# An antibody Fv against a carrier domain from Rhodospirillales

A site that combines a helix face with an exposed loop poses a mixed chemical problem: nonpolar side chains must be covered, while charges and backbone groups need partners to replace the water they lose. Here the site belongs to a carrier domain-containing protein from Rhodospirillales, and the binder is an antibody Fv.

Target sequence: MENKKSVIPALIEFFHEELGVESAALAVDRSLFKSGLLQSIDFIMTVAFLEEEFVVSIPSEMREADKMDTIAQIAELIGALKP

Starting Fv: VH: QVQLQESGPGLVAPSQSLSITCTVSGFSLTSYNVNWVRQPPGKGLEWLGMILGDGVTYYNSALKSRLSISKDNSKSQVFLKMNSLHTDDTARYYCAREPLFILDYWGQGTTVTVSS VL: DIVLTQSPASLSASVGETVTITCRASGNIEDLLAWYQQKQGKSPQLLVYYASRLADGVPSRFSGSGSGTQYSLKINSLQPDDFGSYYCQHPSNPSTFGGGTKLEIK

Computed backbone of the complex, before any changes:
């Protein structure tokens, strides 16, 4: 079944509810992982969340903080992977 | 109960600096981001920049060299400074609260006229 | 940088008509788009967020729709209070507003 949920609202809810990140720490282009706002374990949890929530498989070459370091980058990646 | 109110100088000469204060009530500046937006007479909205709950700032790239945004959390005040004013900077200046990437409450705005 | 192209720039309509205003993004913005109403001489007010969610207190005759790069605001059964300007917005660095649509009484 195709997941038609919007990526960004679901992602910021996940950050808040599961990772404890306040909305006042977020901007669409703010560095998440390279800045230290989120940690390595949070990256792993974020990948797992995205794959389950949107029913996608993130290519191994894209599972890097450099490729998924902002909300904008993540949304673009997931948007391209959704059928 | 959420309110934002801008206070600025009204009239400023070209080449001088602009300082505007946004005073907020009903929320904490550590829990919400604040954006600055301006509107020249008869024209559309132009985003100037923002300050996050933790103090990180972002600016409109075309204006970045002239802009500075700061705040005092304990006084519930956000500050906009703009240097080297031109007559094109004449506008109504707004501050707006941002939860979750939307601008849900706006101040009434303050008009700044840049003229000799 | 995302560019928002709003159309039409101005629109004349009568009370009771239904109008649609469009906002096109230069790239996929994943429904992160808001609509604001600005009445003459007043501050902007949030109408719709995340493309389709109505802000609290906004009448149900307003609706937002769209996805990807194409978004619309629809106003059913226009009321006198609905005349003014409408702006779409996408938050990014820089945050981007559309050029606006002025809705005037015919």
């Amino acid at each position: 079944m195709e997941n038609k949920k919007s990526v960004i609202p679901a992602l910021i809810e996940f950050f808040h509810e599961e990772l404890g990140v306040e909305s006042a720490a977020l901007a669409v282009d703010r560095s998440l992982f390279k800045s230290g706002l989120l940690q390595s374990i949070d990256f792993i949890m974020t990948v797992a969340f995205l794959e389950e929530e949107f029913v996608v498989s993130i290519p191994s070459e894209m599972r890097e903080a450099d490729k998924m370091d902002t909300i904008a980058q993540i949304a673009e990646l997931i948007g391209a992977l959704k059928p | 109960q959420v309110q934002l109110q801008e206070s600025g100088p009204g009239l400023v000469a070209p080449s001088q600096s602009l300082s505007i204060t946004c005073t907020v009530s009903g929320f904490s500046l550590t829990s919400y981001n604040v954006n600055w937006v301006r509107q020249p007479p008869g024209k559309g909205l132009e985003w100037l920049g923002m300050i996050l709950g933790d103090g990180v700032t972002y600016y409109n790239s075309a204006l970045k060299s002239r802009l500075s945004i700061s705040k005092d959390n304990s006084k519930s005040q956000v500050f906009l400074k703009m240097n080297s004013l031109h007559t094109d900077d004449t506008a109504r200046y707004y501050c707006a609260r941002e939860p979750l990437f939307i601008l849900d409450y706006w101040g009434q705005g303050t008009t700044v006229t840049v003229s000799s | 940088d995302i560019v928002l192209t709003q159309s039409p720039a101005s629109l004349s309509a009568s009370v009771g008509e239904t109008v649609t205003i469009t906002c096109r993004a230069s790239g996929n913005i994943e429904d992160l788009l808001a609509w604001y109403q600005q009445k003459q001489g007043k501050s902007p007010q949030l109408l719709v967020y995340y493309a389709s969610r109505l802000a609290d207190g906004v009448p149900s005759r307003f609706s937002g729709s769209g996805s990807g790069t194409q978004y619309s605001l629809k106003i059913n059964s226009l009321q006198p209070d609905d005349f003014g300007s409408y702006y779409c917005q996408h938050p990014s660095n820089p945050s981007t507003f559309g050029g606006g649509t002025k809705l005037e009484i015919k």

All structures and outcomes are computed, not measured, with effects on binding inferred from how the predicted interfaces score. The prefixes H: and L: mark the binder's heavy and light chains, each numbered sequentially, and unprefixed residues belong to the target. Each candidate is made from, and compared with, the best design so far, called the current lead.

## The heavy chain and the target loop

The first candidate has phenylalanine in place of H:Leu52, a CDR-H2 residue resting on Ala27 and Arg30. The modelled interaction gets much weaker. The ring reaches the same residues, but H:Asn33 loses its hydrogen bond to the Leu26 backbone and H:Tyr58 leaves Ala27, suggesting that the extra bulk disturbs its neighbours.

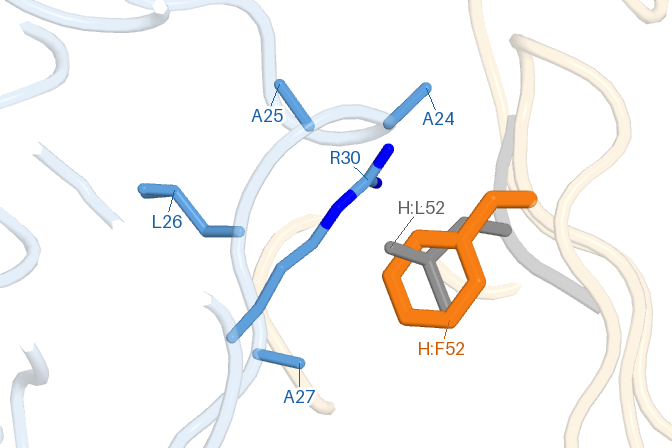
Phenylalanine in place of H:Leu52 near Ala27 and Arg30, with the old side chain gray, the new one orange and target residues blue. Dashes in these pictures mark polar contacts in a single prediction; some don't hold up in repeat predictions, and the text doesn't count them.

In CDR-H1, leucine goes in place of H:Ser31, which only grazes Ser23 and Ala24. The computed score hardly moves. A hydrogen bond to Ser23 appears, but it comes from the binder's backbone and needs no leucine side chain.

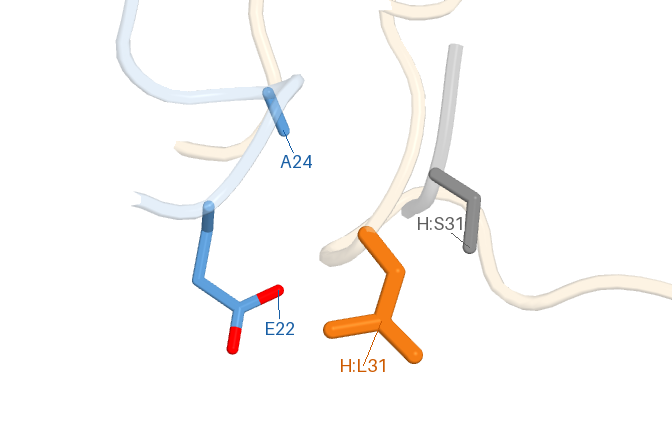
Leucine in place of H:Ser31, shown with Glu22 and Ala24.

Nearby, H:Asn33 lies against Ala24 and hydrogen-bonds to the Leu26 backbone. With tryptophan in its place, the candidate is far inferior by the computed score. The prediction settles on no reliable binding arrangement, plausibly because an indole cannot fit where a small amide meets the loop.

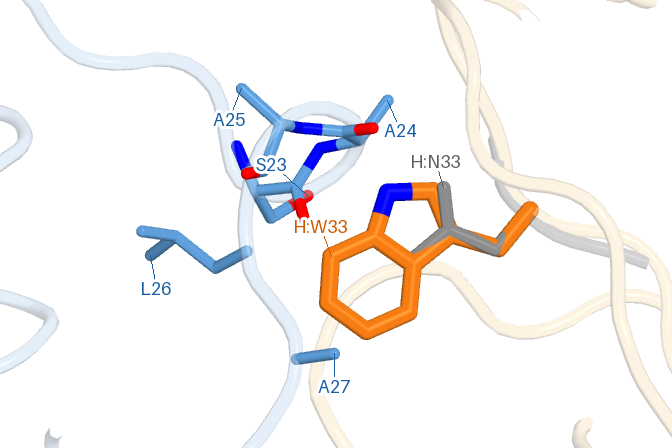
Tryptophan in place of H:Asn33, laid onto the earlier design's pose beside Ser23 through Ala27.

## The light chain at the helix and loop

Proline in place of L:Leu32 alters a CDR-L1 contact with Ile8. The modelled interaction is about as strong as before. Proline touches both Ile8 and Pro9, so its nonpolar ring appears to be an adequate substitute.

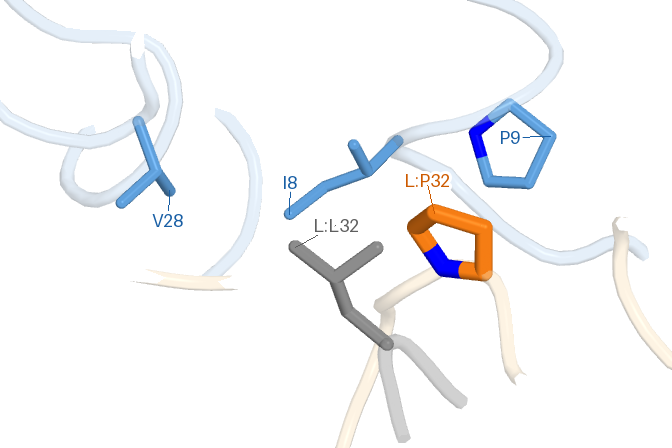
Proline in place of L:Leu32, with Ile8, Pro9 and Val28.

The next edit is glutamine in place of L:Asn93, a CDR-L3 residue that leans on Asp29 and bonds to it through its own backbone. The modelled interaction gets stronger, and this candidate becomes the current lead. Glutamine keeps those contacts and adds hydrogen bonds to the backbone of Val28 and Asp29. Its extra methylene probably brings the amide within reach of the loop.

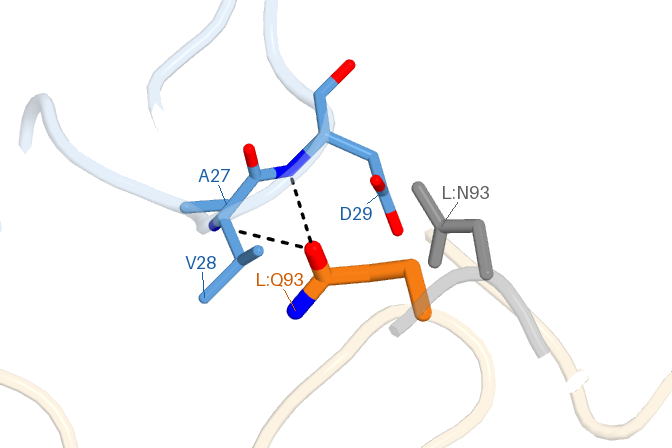
Glutamine in place of L:Asn93, beside Ala27, Val28 and Asp29.

## The CDRs around the target loop

Aspartate in place of H:Ser31 brings a charge to the position that skims Ser23 and Ala24. The predicted result is essentially a tie. The backbone bond to Ser23 appears again, while the carboxylate sits near the like-charged Glu22; water may screen the repulsion at this edge.

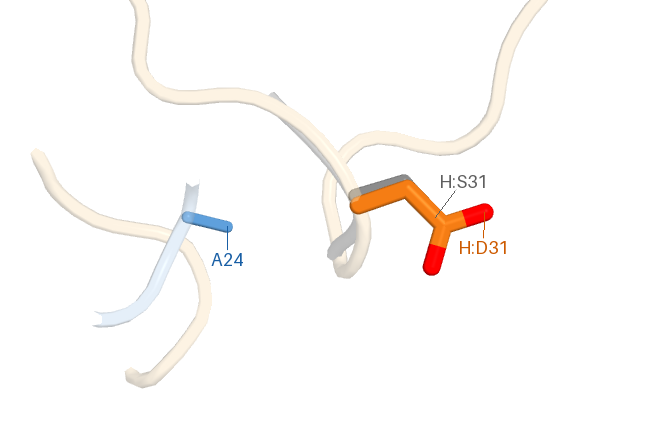
Aspartate in place of H:Ser31, near Ala24.

L:Ser92 makes only faint contact with Val28 and Asp29. Alanine in its place is superior by the computed score and is carried forward. The methyl group settles against Val28, likely a better neighbour for it than a hydroxyl. Hydrogen bonds shift as well: H:Ser31 gains its backbone bond to Ser23, while H:Asn33 loses its bond to Leu26 and L:Gln93 its bonds to Asp29.

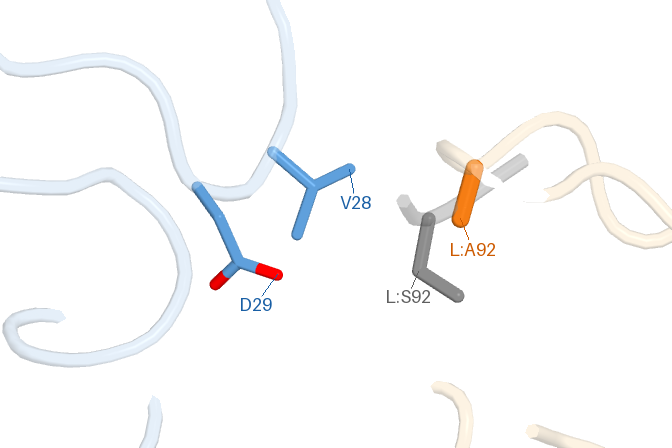
Alanine in place of L:Ser92, with Val28 and Asp29.

Isoleucine in place of H:Val56 enlarges a side chain that, in the current lead, just brushes Arg30. The modelled interaction holds steady. Isoleucine makes fuller contact with the arginine, but that surface apparently contributes little.

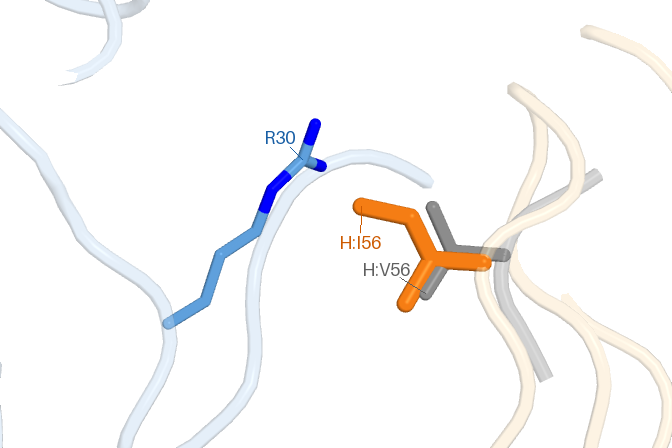
Isoleucine in place of H:Val56, next to Arg30.

H:Gly53 forms a backbone-to-backbone hydrogen bond with Ala24. Tyrosine in its place makes the modelled interaction far weaker. The ring lies on Ala24 and Ala25, but that bond is gone, as is the one from H:Ser31, and new bonds from H:Asn33 and H:Leu100 do not compensate. Glycine probably permits a close backbone approach that a large side chain obstructs.

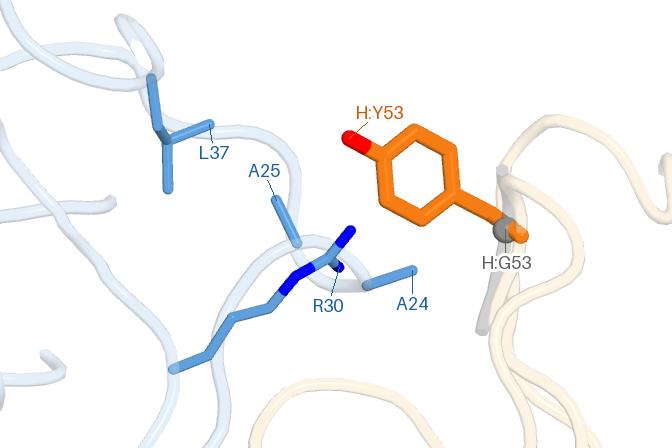
Tyrosine in place of H:Gly53, with Ala24, Ala25, Arg30 and Leu37.

Lysine in place of H:Tyr58 replaces a ring that covers Ala27. By the computed score, the candidate is markedly inferior. Lysine forms a salt bridge with Asp29, but an exposed ion pair competes with water and seems a poor exchange for the aromatic contact.

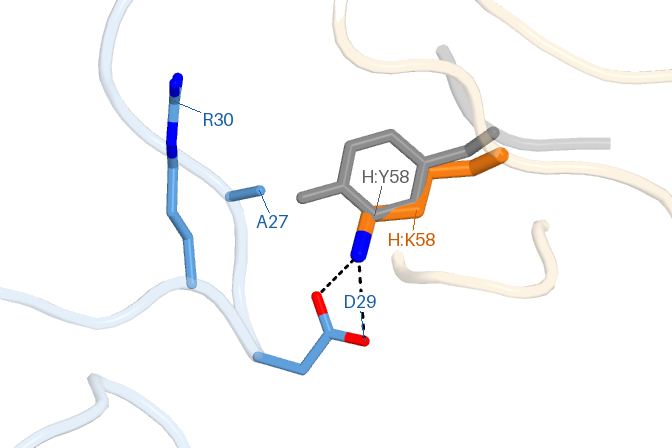
Lysine in place of H:Tyr58, among Ala27, Asp29 and Arg30.

## The helix face and adjoining loop

The following candidate has serine in place of L:Leu32, the neighbour of Ile8. Its modelled interaction is weaker. Serine scarcely reaches Ile8, and other contacts reshuffle, with H:Tyr58 leaving Ala27 and H:Leu100 leaving His16. Since proline is tolerated, the position seems to need nonpolar surface more than leucine's exact shape.

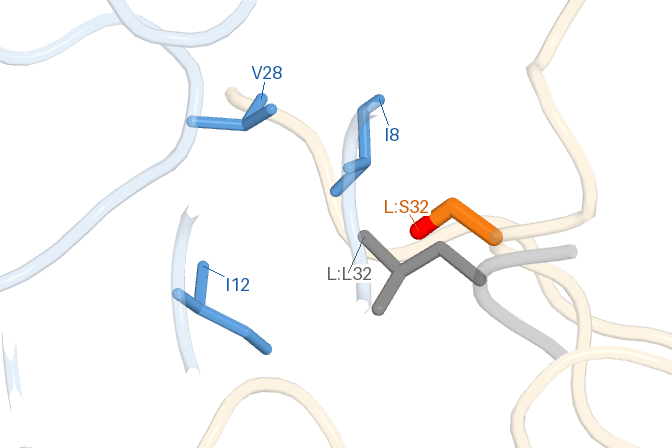
Serine in place of L:Leu32, with Ile8, Ile12 and Val28.

In CDR-H3, arginine goes in place of H:Pro99, which has only a glancing contact with Ser23. The computed score stays about level. Arginine remains at the fringe of His16 and Ser23, and the backbone bond to Ser23 passes from H:Ser31 to H:Leu100, apparently an even trade.

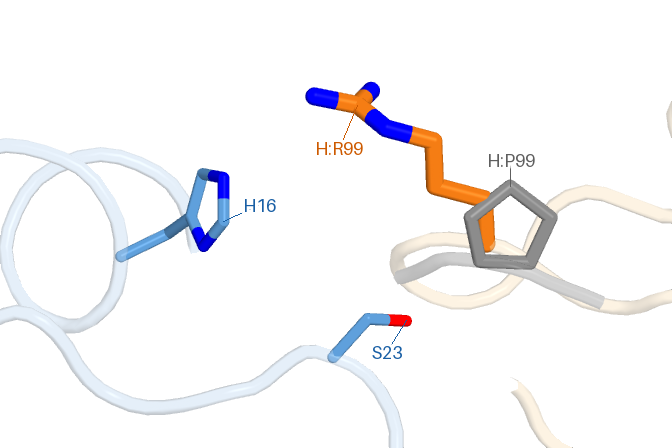
Arginine in place of H:Pro99, near His16 and Ser23.

In the current lead, L:Gln93 rests on Ala27 and bonds to the Val28 backbone. With leucine in its place, the modelled interaction weakens sharply. Leucine makes little contact with Ala27 or Asp29, and H:Tyr58 and L:Tyr50 lose their contacts with Ala27 and Ile12, respectively. Together with the asparagine result, this suggests that both length and a polar tip matter.

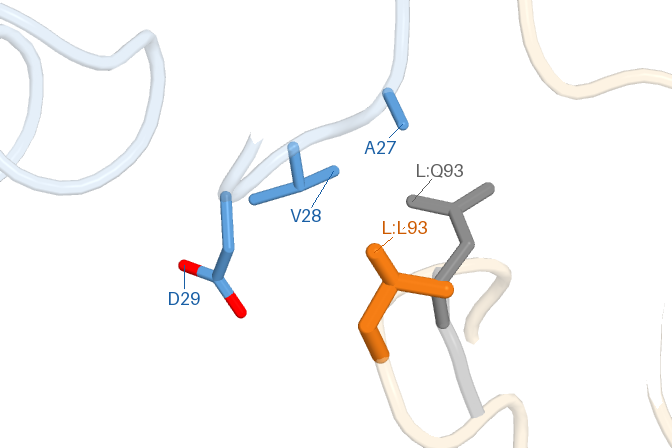
Leucine in place of L:Gln93, beside Ala27, Val28 and Asp29.

Asparagine in place of H:Ser31 changes a residue whose backbone now bonds to Ser23. The prediction shows no appreciable difference. That bond persists and H:Leu100 adds its own to Ser23; as with leucine and aspartate, the side chain seems to matter little.

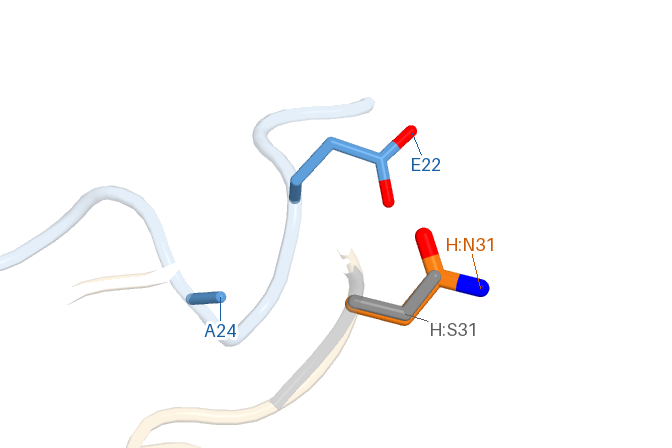
Asparagine in place of H:Ser31, shown with Glu22 and Ala24.

Aspartate in place of L:Glu30 shortens a side chain that now touches Ile8. The modelled interaction strengthens, making this the current lead. Aspartate nestles against Ser6, Val7 and Ile8 and hydrogen-bonds to the backbone of the latter two, while H:Leu100 gains a backbone bond with Ser23. A helix's first turn has unpaired NH groups, and the shorter carboxylate is probably better placed to cap them.

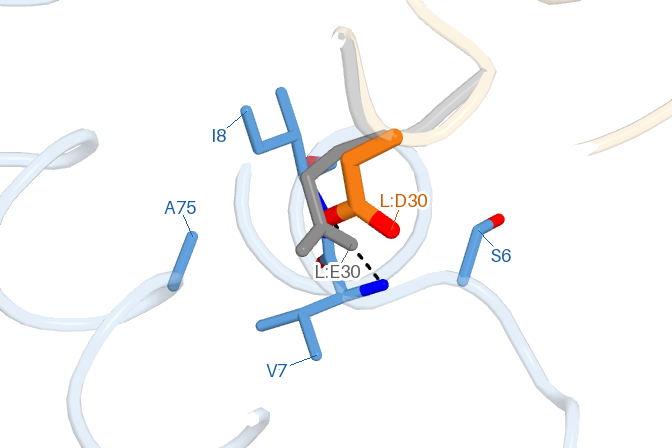
Aspartate in place of L:Glu30, with Ser6, Val7, Ile8 and Ala75.

## CDR-H2 beside Arg30

Valine in place of H:Leu52 trims a side chain that in the current lead lies against Arg30. The candidate proves far inferior by the computed score. Valine hardly reaches Ala24 or Arg30, and H:Leu100 loses its backbone bond with Ser23, so the shorter branch probably leaves the loop poorly supported.

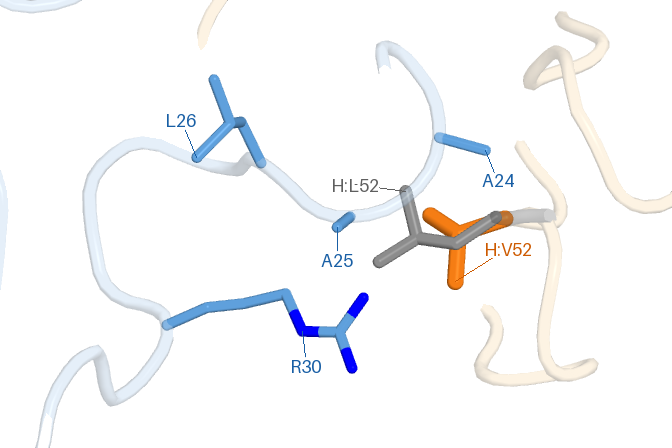
Valine in place of H:Leu52, with Ala24, Ala25, Leu26 and Arg30.

Glycine in place of H:Leu52 removes the side chain facing Arg30 altogether. The modelled interaction gets weaker. Glycine has no lasting target contact, and the backbone bonds of H:Gly53 and H:Leu100 both disappear. Leucine's size and shape seem to suit this space, although the contacts do not explain why glycine costs less than valine.

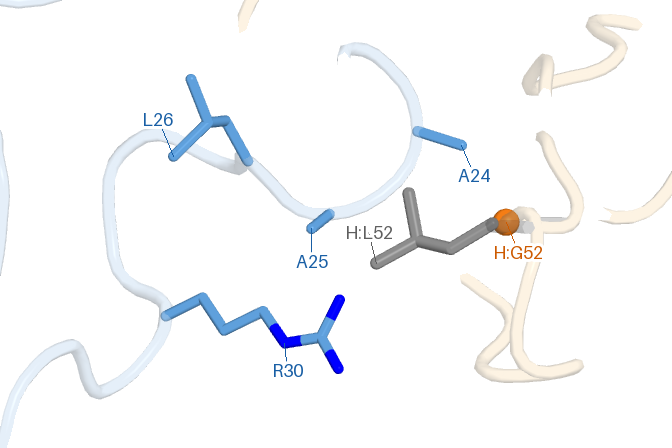
Glycine in place of H:Leu52, with Ala24, Ala25, Leu26 and Arg30.

## The interface as a whole

The best design carries glutamine in place of L:Asn93, alanine in place of L:Ser92 and aspartate in place of L:Glu30. Its modelled interaction is much stronger than that of the starting Fv, and its interface is predicted with confidence.

Final Fv: VH: QVQLQESGPGLVAPSQSLSITCTVSGFSLTSYNVNWVRQPPGKGLEWLGMILGDGVTYYNSALKSRLSISKDNSKSQVFLKMNSLHTDDTARYYCAREPLFILDYWGQGTTVTVSS VL: DIVLTQSPASLSASVGETVTITCRASGNIDDLLAWYQQKQGKSPQLLVYYASRLADGVPSRFSGSGSGTQYSLKINSLQPDDFGSYYCQHPAQPSTFGGGTKLEIK

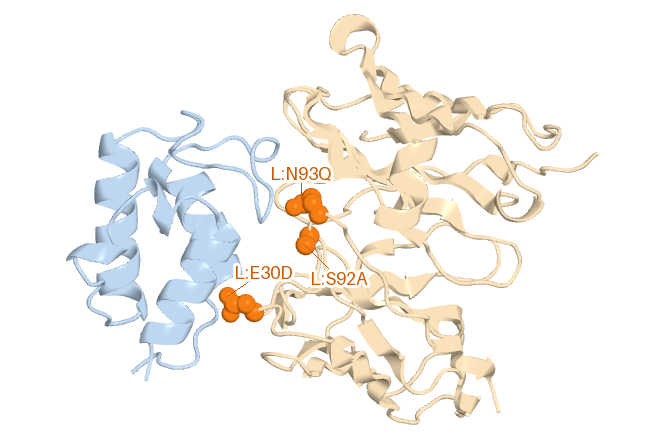
The final complex, with the target pale blue, the binder pale orange and side chains that differ from the start as orange spheres.

In the model, H:Leu100 and H:Phe101 cover a largely nonpolar patch that includes Ile12, Leu26, Val28 and Ile71. L:Tyr50 lies on Pro9 and Ile12, and salt bridges join H:Asp54 to Arg30 and L:Arg53 to Glu13. No candidate edits these binder residues, so their importance is inferred from contacts alone.

Around them, the predictions favor polar groups of the right length to meet the target's backbone: L:Asp30 at the start of the helix and L:Gln93 at Val28. They favor fitted nonpolar contacts from L:Ala92 on Val28, H:Leu52 on Arg30, H:Tyr58 on Ala27, and L:Leu32 or proline on Ile8. H:Ser31, H:Val56 and H:Pro99 tolerate the edits tried without predicted benefit. The models argue against large rings at H:Asn33 and H:Gly53, resizing H:Leu52, removing the amide of L:Gln93, and trading nonpolar contact at L:Leu32 or H:Tyr58 for a hydroxyl or a salt bridge.